The target is a DUF4397 domain-containing protein from Bacteroidales.

Target sequence, possibly a single domain: MRTFLKIGLCLLLAAGFFACEKDETPTTGRVKVSCKSSDGLKSFIIYTDVEPPKNIIYTKENPQDNFSVDFNPGNYIYTFVKSSGTSSGLEMFQIRAGRTTKISYNNGSPTIDY

Starting minibinder: MRELMRRFPREHPDQVRFFARLFRRNDAASGRRLLAELRRDGYSEDERAVLFAAGAENLGAQLERLGADGFVERNSERLERVAAAQ

All structures and binding effects described here are computed predictions, not laboratory measurements.

## Design 1

How does the binder fare with Glu11→Gln + His12→Asn + Leu34→Phe + Asp69→Arg? It ranks far worse, so the starting sequence remains the current lead.

Of the four original residues, only Leu34 makes steady contact, resting against the target's Gln94, Arg96 and Tyr114 from helix 3. The mutant cannot be placed reliably on the target. A rigid aromatic ring may crowd this spot, though the other mutations could also contribute.

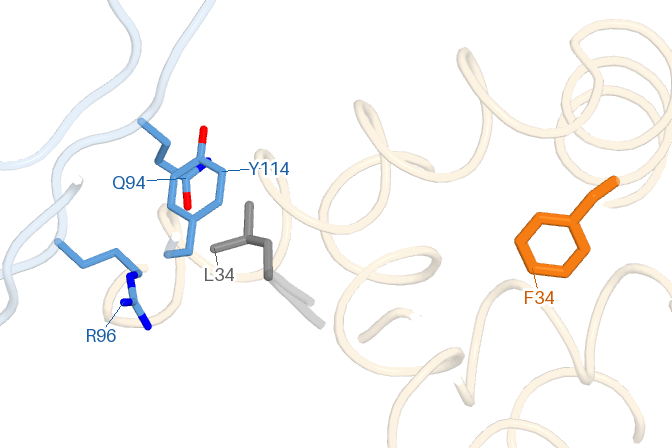
Leu34→Phe overlaid on the earlier pose, with the old side chain gray, the new one orange, and target Gln94, Arg96 and Tyr114 blue. In every panel, a dashed line is a polar contact in that particular model; only those that persist from model to model count as bonds in the text.

## Design 2

What do Ser30→Pro + Glu37→Asn do in helix 3? The predicted effect is negative, and neither is kept.

Pro30 sits against target Ile112 and Tyr114, which serine only grazes. Asn37 hydrogen-bonds to the backbone of that tyrosine, but gives up Glu37's packing against it and a backbone hydrogen bond to target Arg96. Those losses, or proline's tendency to distort helices, may outweigh the gains.

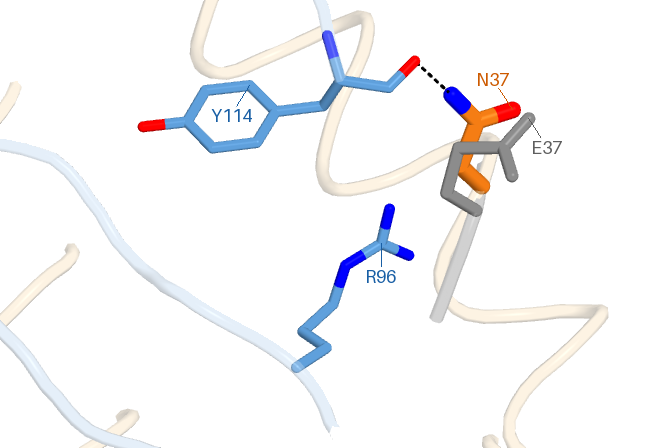
Glu37→Asn beside target Arg96 and Tyr114.

## Design 3

What about Ser30→Gln + Gly70→Ala? This design ranks better and becomes the current lead.

The longer Gln30 packs against target Ile112 and Tyr114, and hydrogen-bonds to that tyrosine and the backbone of target Met92. Binder position 70 has no lasting target contact before or after, but alanine may steady helix 6 better than flexible glycine. Either mutation could explain the gain.

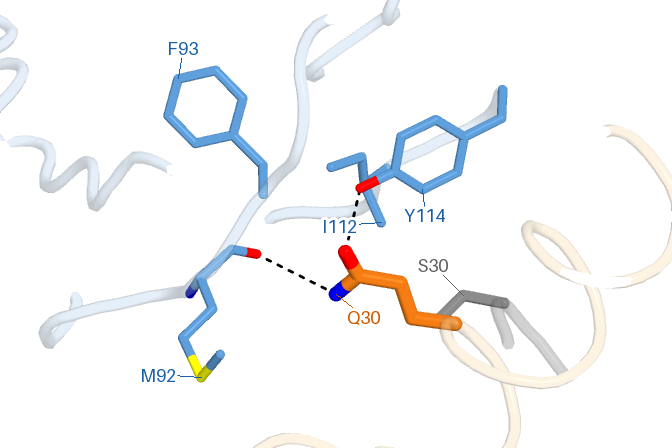
Ser30→Gln with target Met92, Phe93, Ile112 and Tyr114.

## Design 4

Where does Gln30→Ala + Leu63→Phe land? It ranks about the same as the current lead, which stays.

Ala30 loses glutamine's hydrogen bonds and only brushes target Ile112 and Tyr114, while position 63 in helix 5 remains off the interface. Gln30's contacts may therefore matter less than they appear to, unless Phe63 compensates.

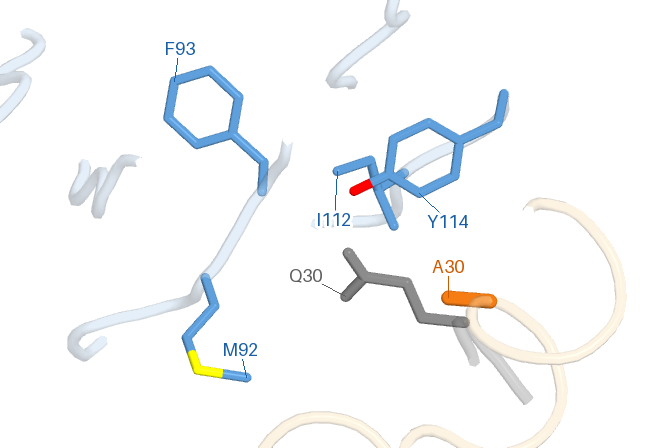
Gln30→Ala with target Met92, Phe93, Ile112 and Tyr114.

## Design 5

What follows from Phe18→Gln + Arg33→Leu + Glu37→Tyr? The predicted effect is strongly negative, and the mutations are dropped.

In the current lead, Phe18 on helix 2 lies against target Asn75, Met92, Phe93 and Gln94. Arg33 forms a salt bridge with target Asp113, and Glu37 leans on target Tyr114. No dependable complex emerges for the mutant, plausibly because it loses both a hydrophobic anchor and a charge pair.

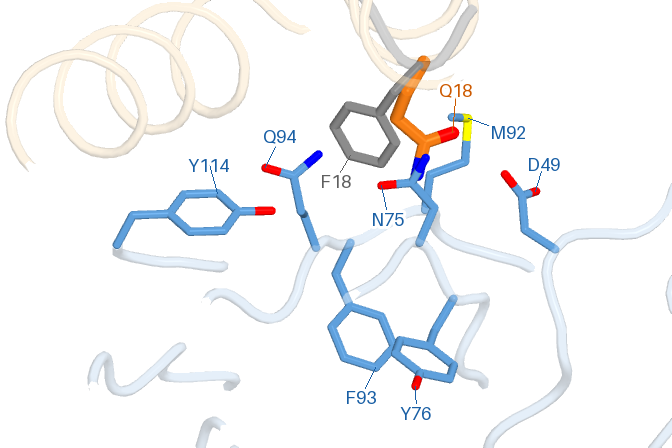
Phe18→Gln overlaid on the earlier pose, near target Asn75, Met92, Phe93 and Gln94.

## Design 6

How does Gly31→Ala + Leu63→Phe + Val82→Ala compare? The predicted effect is neutral, so the current lead stands.

These positions, in helices 3, 5 and 6, hold no steady contact with the target in either version. The binder seems to tolerate these changes in nonpolar bulk.

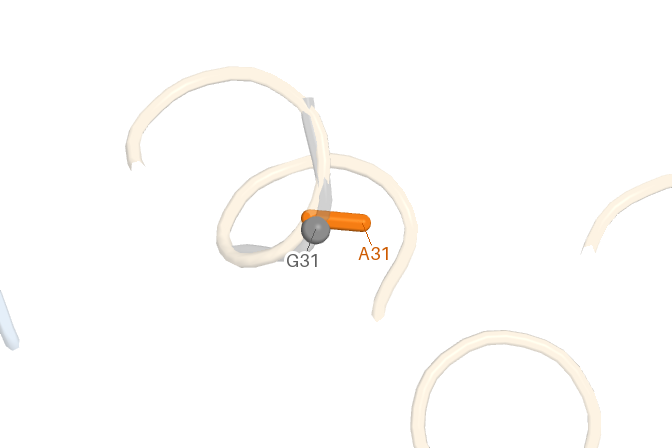
Gly31→Ala, with no target residue close enough to draw.

## Design 7

What happens with Phe18→Met + Gln30→Asn? The design ranks far worse and is set aside.

Its position on the target becomes uncertain. Methionine is hydrophobic but lacks the flat ring that meets target Met92 and Phe93, and asparagine may be too short for Gln30's hydrogen bonds. Since design 4 tolerates alanine at position 30, suspicion falls mainly on losing Phe18.

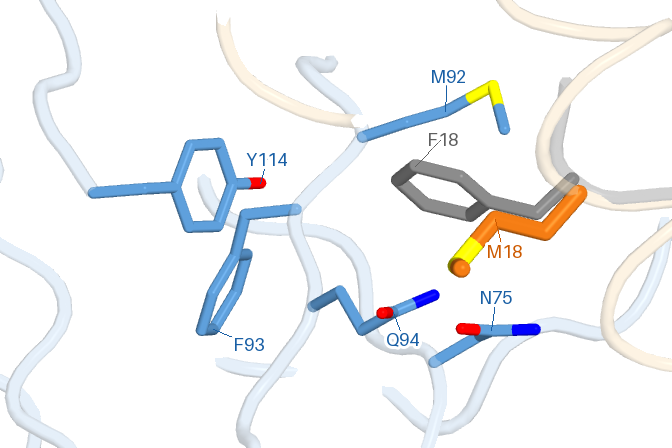
Phe18→Met on the earlier pose, among target Asn75, Met92, Phe93, Gln94 and Tyr114.

## Design 8

What is the effect of Asn26→Gly + Gly31→Ala + Phe52→Leu + Ala83→Val? It is predicted to be positive, and all four join the current lead.

None of these residues, old or new, steadily touches the target, so contacts do not explain the gain. Gly26 might ease the turn between helices 2 and 3, while the others might adjust the fold through helices 3, 4 and 6.

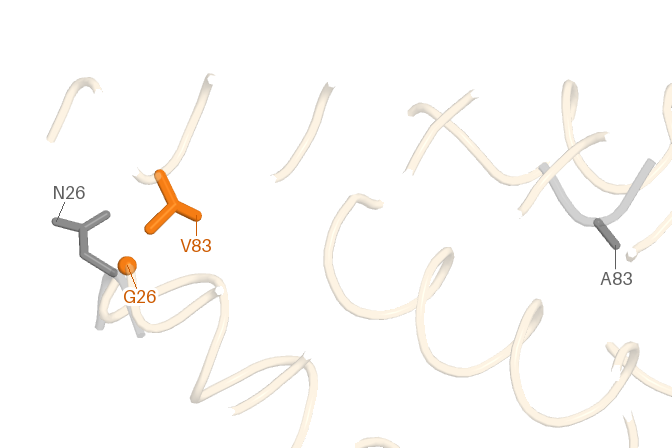
Asn26→Gly and Ala83→Val, with no target residue within drawing range.

## Design 9

How does helix 2 take Gln15→Tyr + Arg17→Tyr + Phe18→Trp + Arg21→Leu? The result ranks far worse, leaving the current lead in place.

Beforehand, Gln15 hydrogen-bonds to target Gln94, Arg21 forms salt bridges with target Asp49 and Glu51, and Arg17 has no regular target partner. Afterwards, no trustworthy arrangement is predicted. Leucine cannot pair with those acids, and tryptophan may overfill Phe18's site.

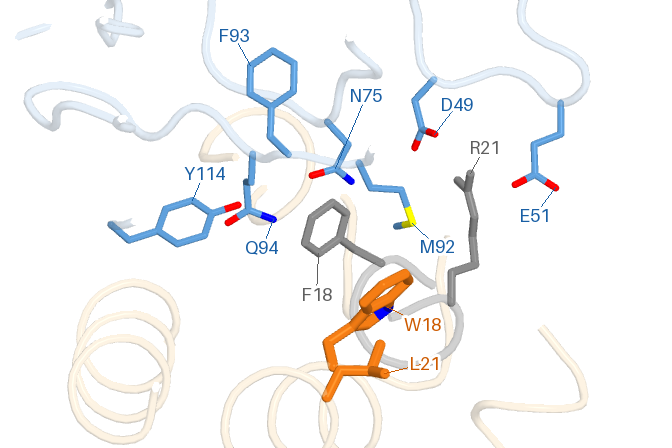
Phe18→Trp and Arg21→Leu on the earlier pose, near target Asp49, Glu51, Met92 and Phe93.

## Design 10

Where does Phe18→Met + Arg33→His + Glu37→Lys + Asp41→Glu rank? Far worse than the current lead, so nothing carries forward.

In the lead, Asp41 pairs with target Arg96 and Arg99, Glu37's backbone bonds to target Arg96, and Arg33 now only skims the surface. The mutant's contacts cannot be read with confidence. Lys37 may repel target Arg96, the longer Glu41 may misplace its charge, and Phe18's ring is again missing.

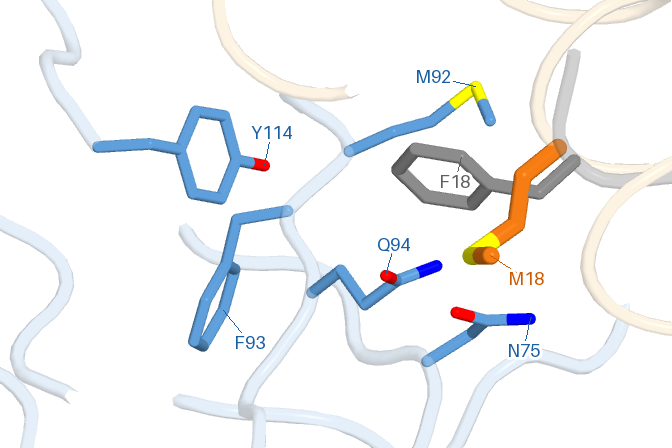
Phe18→Met superimposed on the earlier pose, with target Asn75, Met92, Phe93 and Gln94.

## Design 11

What comes of Pro9→Leu + Ala54→Val + Glu77→Asp? The design ranks better and takes over as the current lead.

These sites, in helices 1, 4 and 6, stay outside the interface, so the contacts offer no explanation. Replacing proline may make helix 1 more regular, and valine may improve internal packing, but no mutation is tested alone.

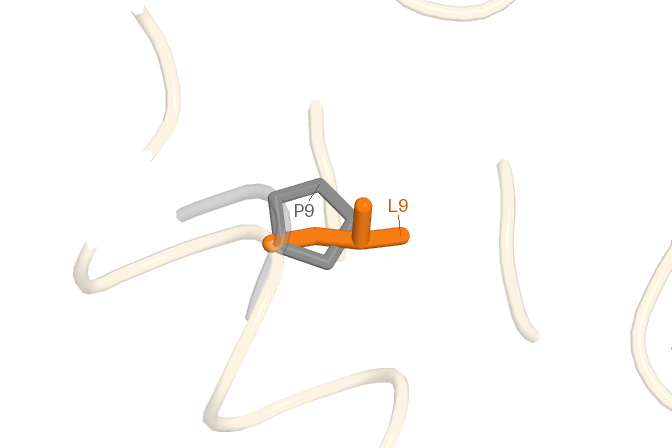
Pro9→Leu, with no target residue near enough to show.

## Design 12

How do Arg17→Tyr + Arg21→Asn + Arg25→Asn + Asp41→Gln play out? Their predicted effect is strongly negative, and they are discarded.

In the current lead, Arg25 forms a salt bridge with target Glu91 and bonds to the backbone of target Leu90. Like Arg21, it also lies along target Met92. Neutral amides at binder positions 21, 25 and 41 cannot form salt bridges, which may be why no convincing complex appears.

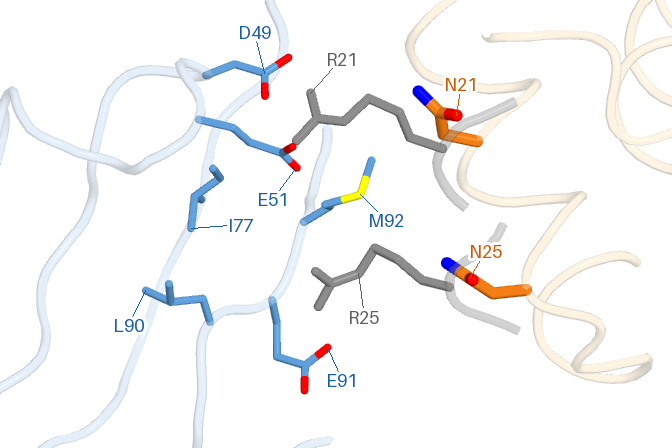
Arg21→Asn and Arg25→Asn on the earlier pose, with target Asp49, Glu51, Leu90, Glu91 and Met92.

## Design 13

What if the binder carries Gln15→Trp + Phe18→Tyr + Arg33→Tyr? It ranks far worse, and the current lead holds.

The prediction gives no secure placement. Tryptophan replaces the amide that bonds to target Gln94 with a bulky ring, and Tyr18 adds a hydroxyl that may not fit near target Met92 and Phe93. Arg33 makes only glancing contact, so its loss seems a less likely cause.

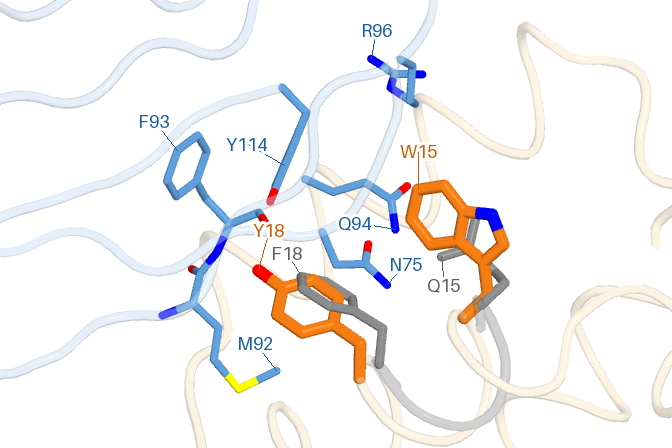
Gln15→Trp and Phe18→Tyr on the earlier pose, beside target Asn75, Met92, Phe93 and Gln94.

## Design 14

How does Ala36→Arg + Ser76→Ala turn out? It ranks roughly level with the current lead and is not adopted.

Neither position engages the target before or after. Although Arg36 belongs to helix 3, which carries several interface residues, its side chain probably points away from the target.

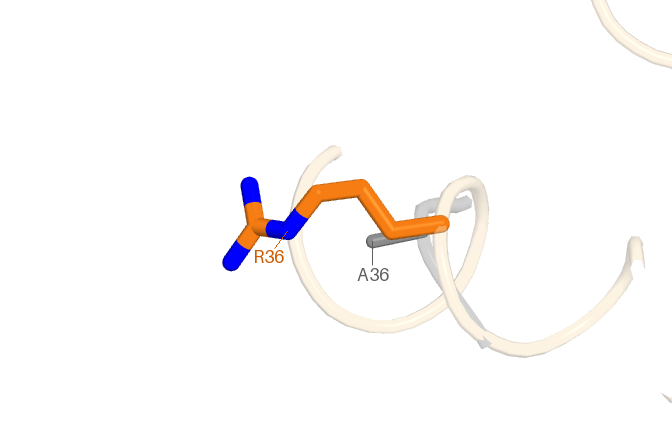
Ala36→Arg, with no target residue close enough to appear.

## Design 15

What results from Gln15→Arg + Arg21→Lys + Arg40→Lys + Asp41→Asn? The predicted effect is large and negative, so the current lead is unchanged.

The mutant has no well-defined binding mode. Lys21 keeps its charge but lacks arginine's broad, forked tip for spanning target Asp49 and Glu51. Asn41 removes the charge facing target Arg96 and Arg99. Gln15's bond to target Gln94 and Arg40's packing against target Arg99 may also suffer.

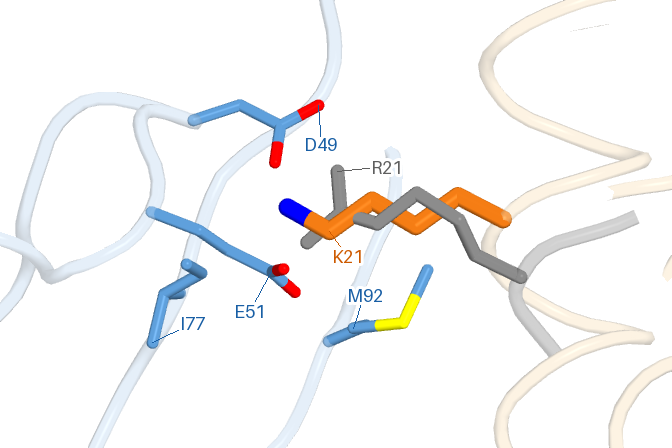
Arg21→Lys on the earlier pose, near target Asp49, Glu51, Ile77 and Met92.

## Design 16

What do Leu22→Tyr + Arg40→Asp + Asp41→Trp bring? This design ranks far worse and is not kept.

In the current lead, Leu22 rests on target Met92. Arg40 packs against target Arg99 and bonds to it through the binder's backbone, despite their like charges. Asp40 would remove that repulsion, yet the mutant cannot be positioned with any certainty. Losing Asp41's salt bridges and adding two large rings may outweigh any benefit.

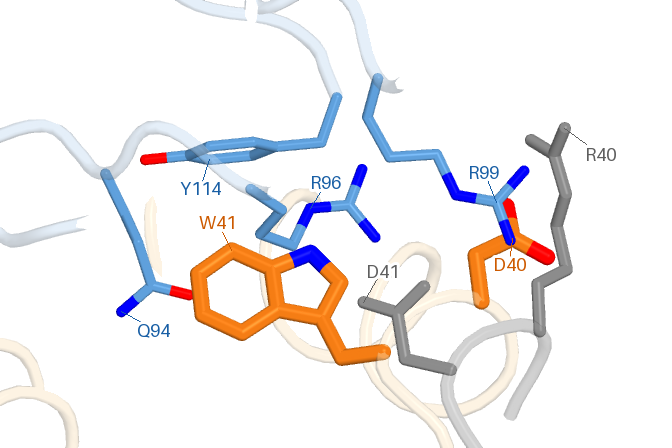
Arg40→Asp and Asp41→Trp on the earlier pose, with target Gln94, Arg96, Arg99 and Tyr114.

## What the predictions favor

Design 11 is the overall best and ranks far better than the start, with a confidently predicted interface. It combines the mutations of designs 3, 8 and 11.

Its sequence: MRELMRRFLREHPDQVRFFARLFRRGDAAQARRLLAELRRDGYSEDERAVLLAVGAENLGAQLERLGADAFVERNSDRLERVVAAQ

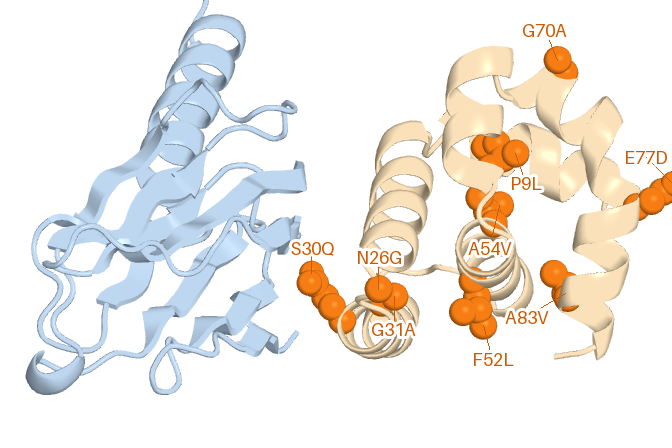
The final complex, with the target pale blue, the binder pale orange and side chains that differ from the start as orange spheres.

The predictions favor an interface carried by binder helices 2 and 3. On helix 2, they prefer phenylalanine at 18 against target Asn75, Met92, Phe93 and Gln94, flanked by Gln15's amide and Leu22's aliphatic side chain. Arginines at 21 and 25 complement the target's acidic Asp49, Glu51 and Glu91.

On helix 3, they favor leucine at 34 against target Gln94, Arg96 and Tyr114, and a short acid at 41 facing target Arg96 and Arg99. The binder's Glu37 and Arg40 add packing and backbone hydrogen bonds. Its Gln30 fits well, though alanine appears tolerable there.

Combinations that replace Phe18, remove the salt bridges of Arg21, Arg25 or Asp41, or add aromatic bulk at the interface all rank far worse, although no single mutation's share is isolated. Apart from Gln30, every retained mutation lies outside the interface, so the predictions favor preserving this binding face while refining the fold around it.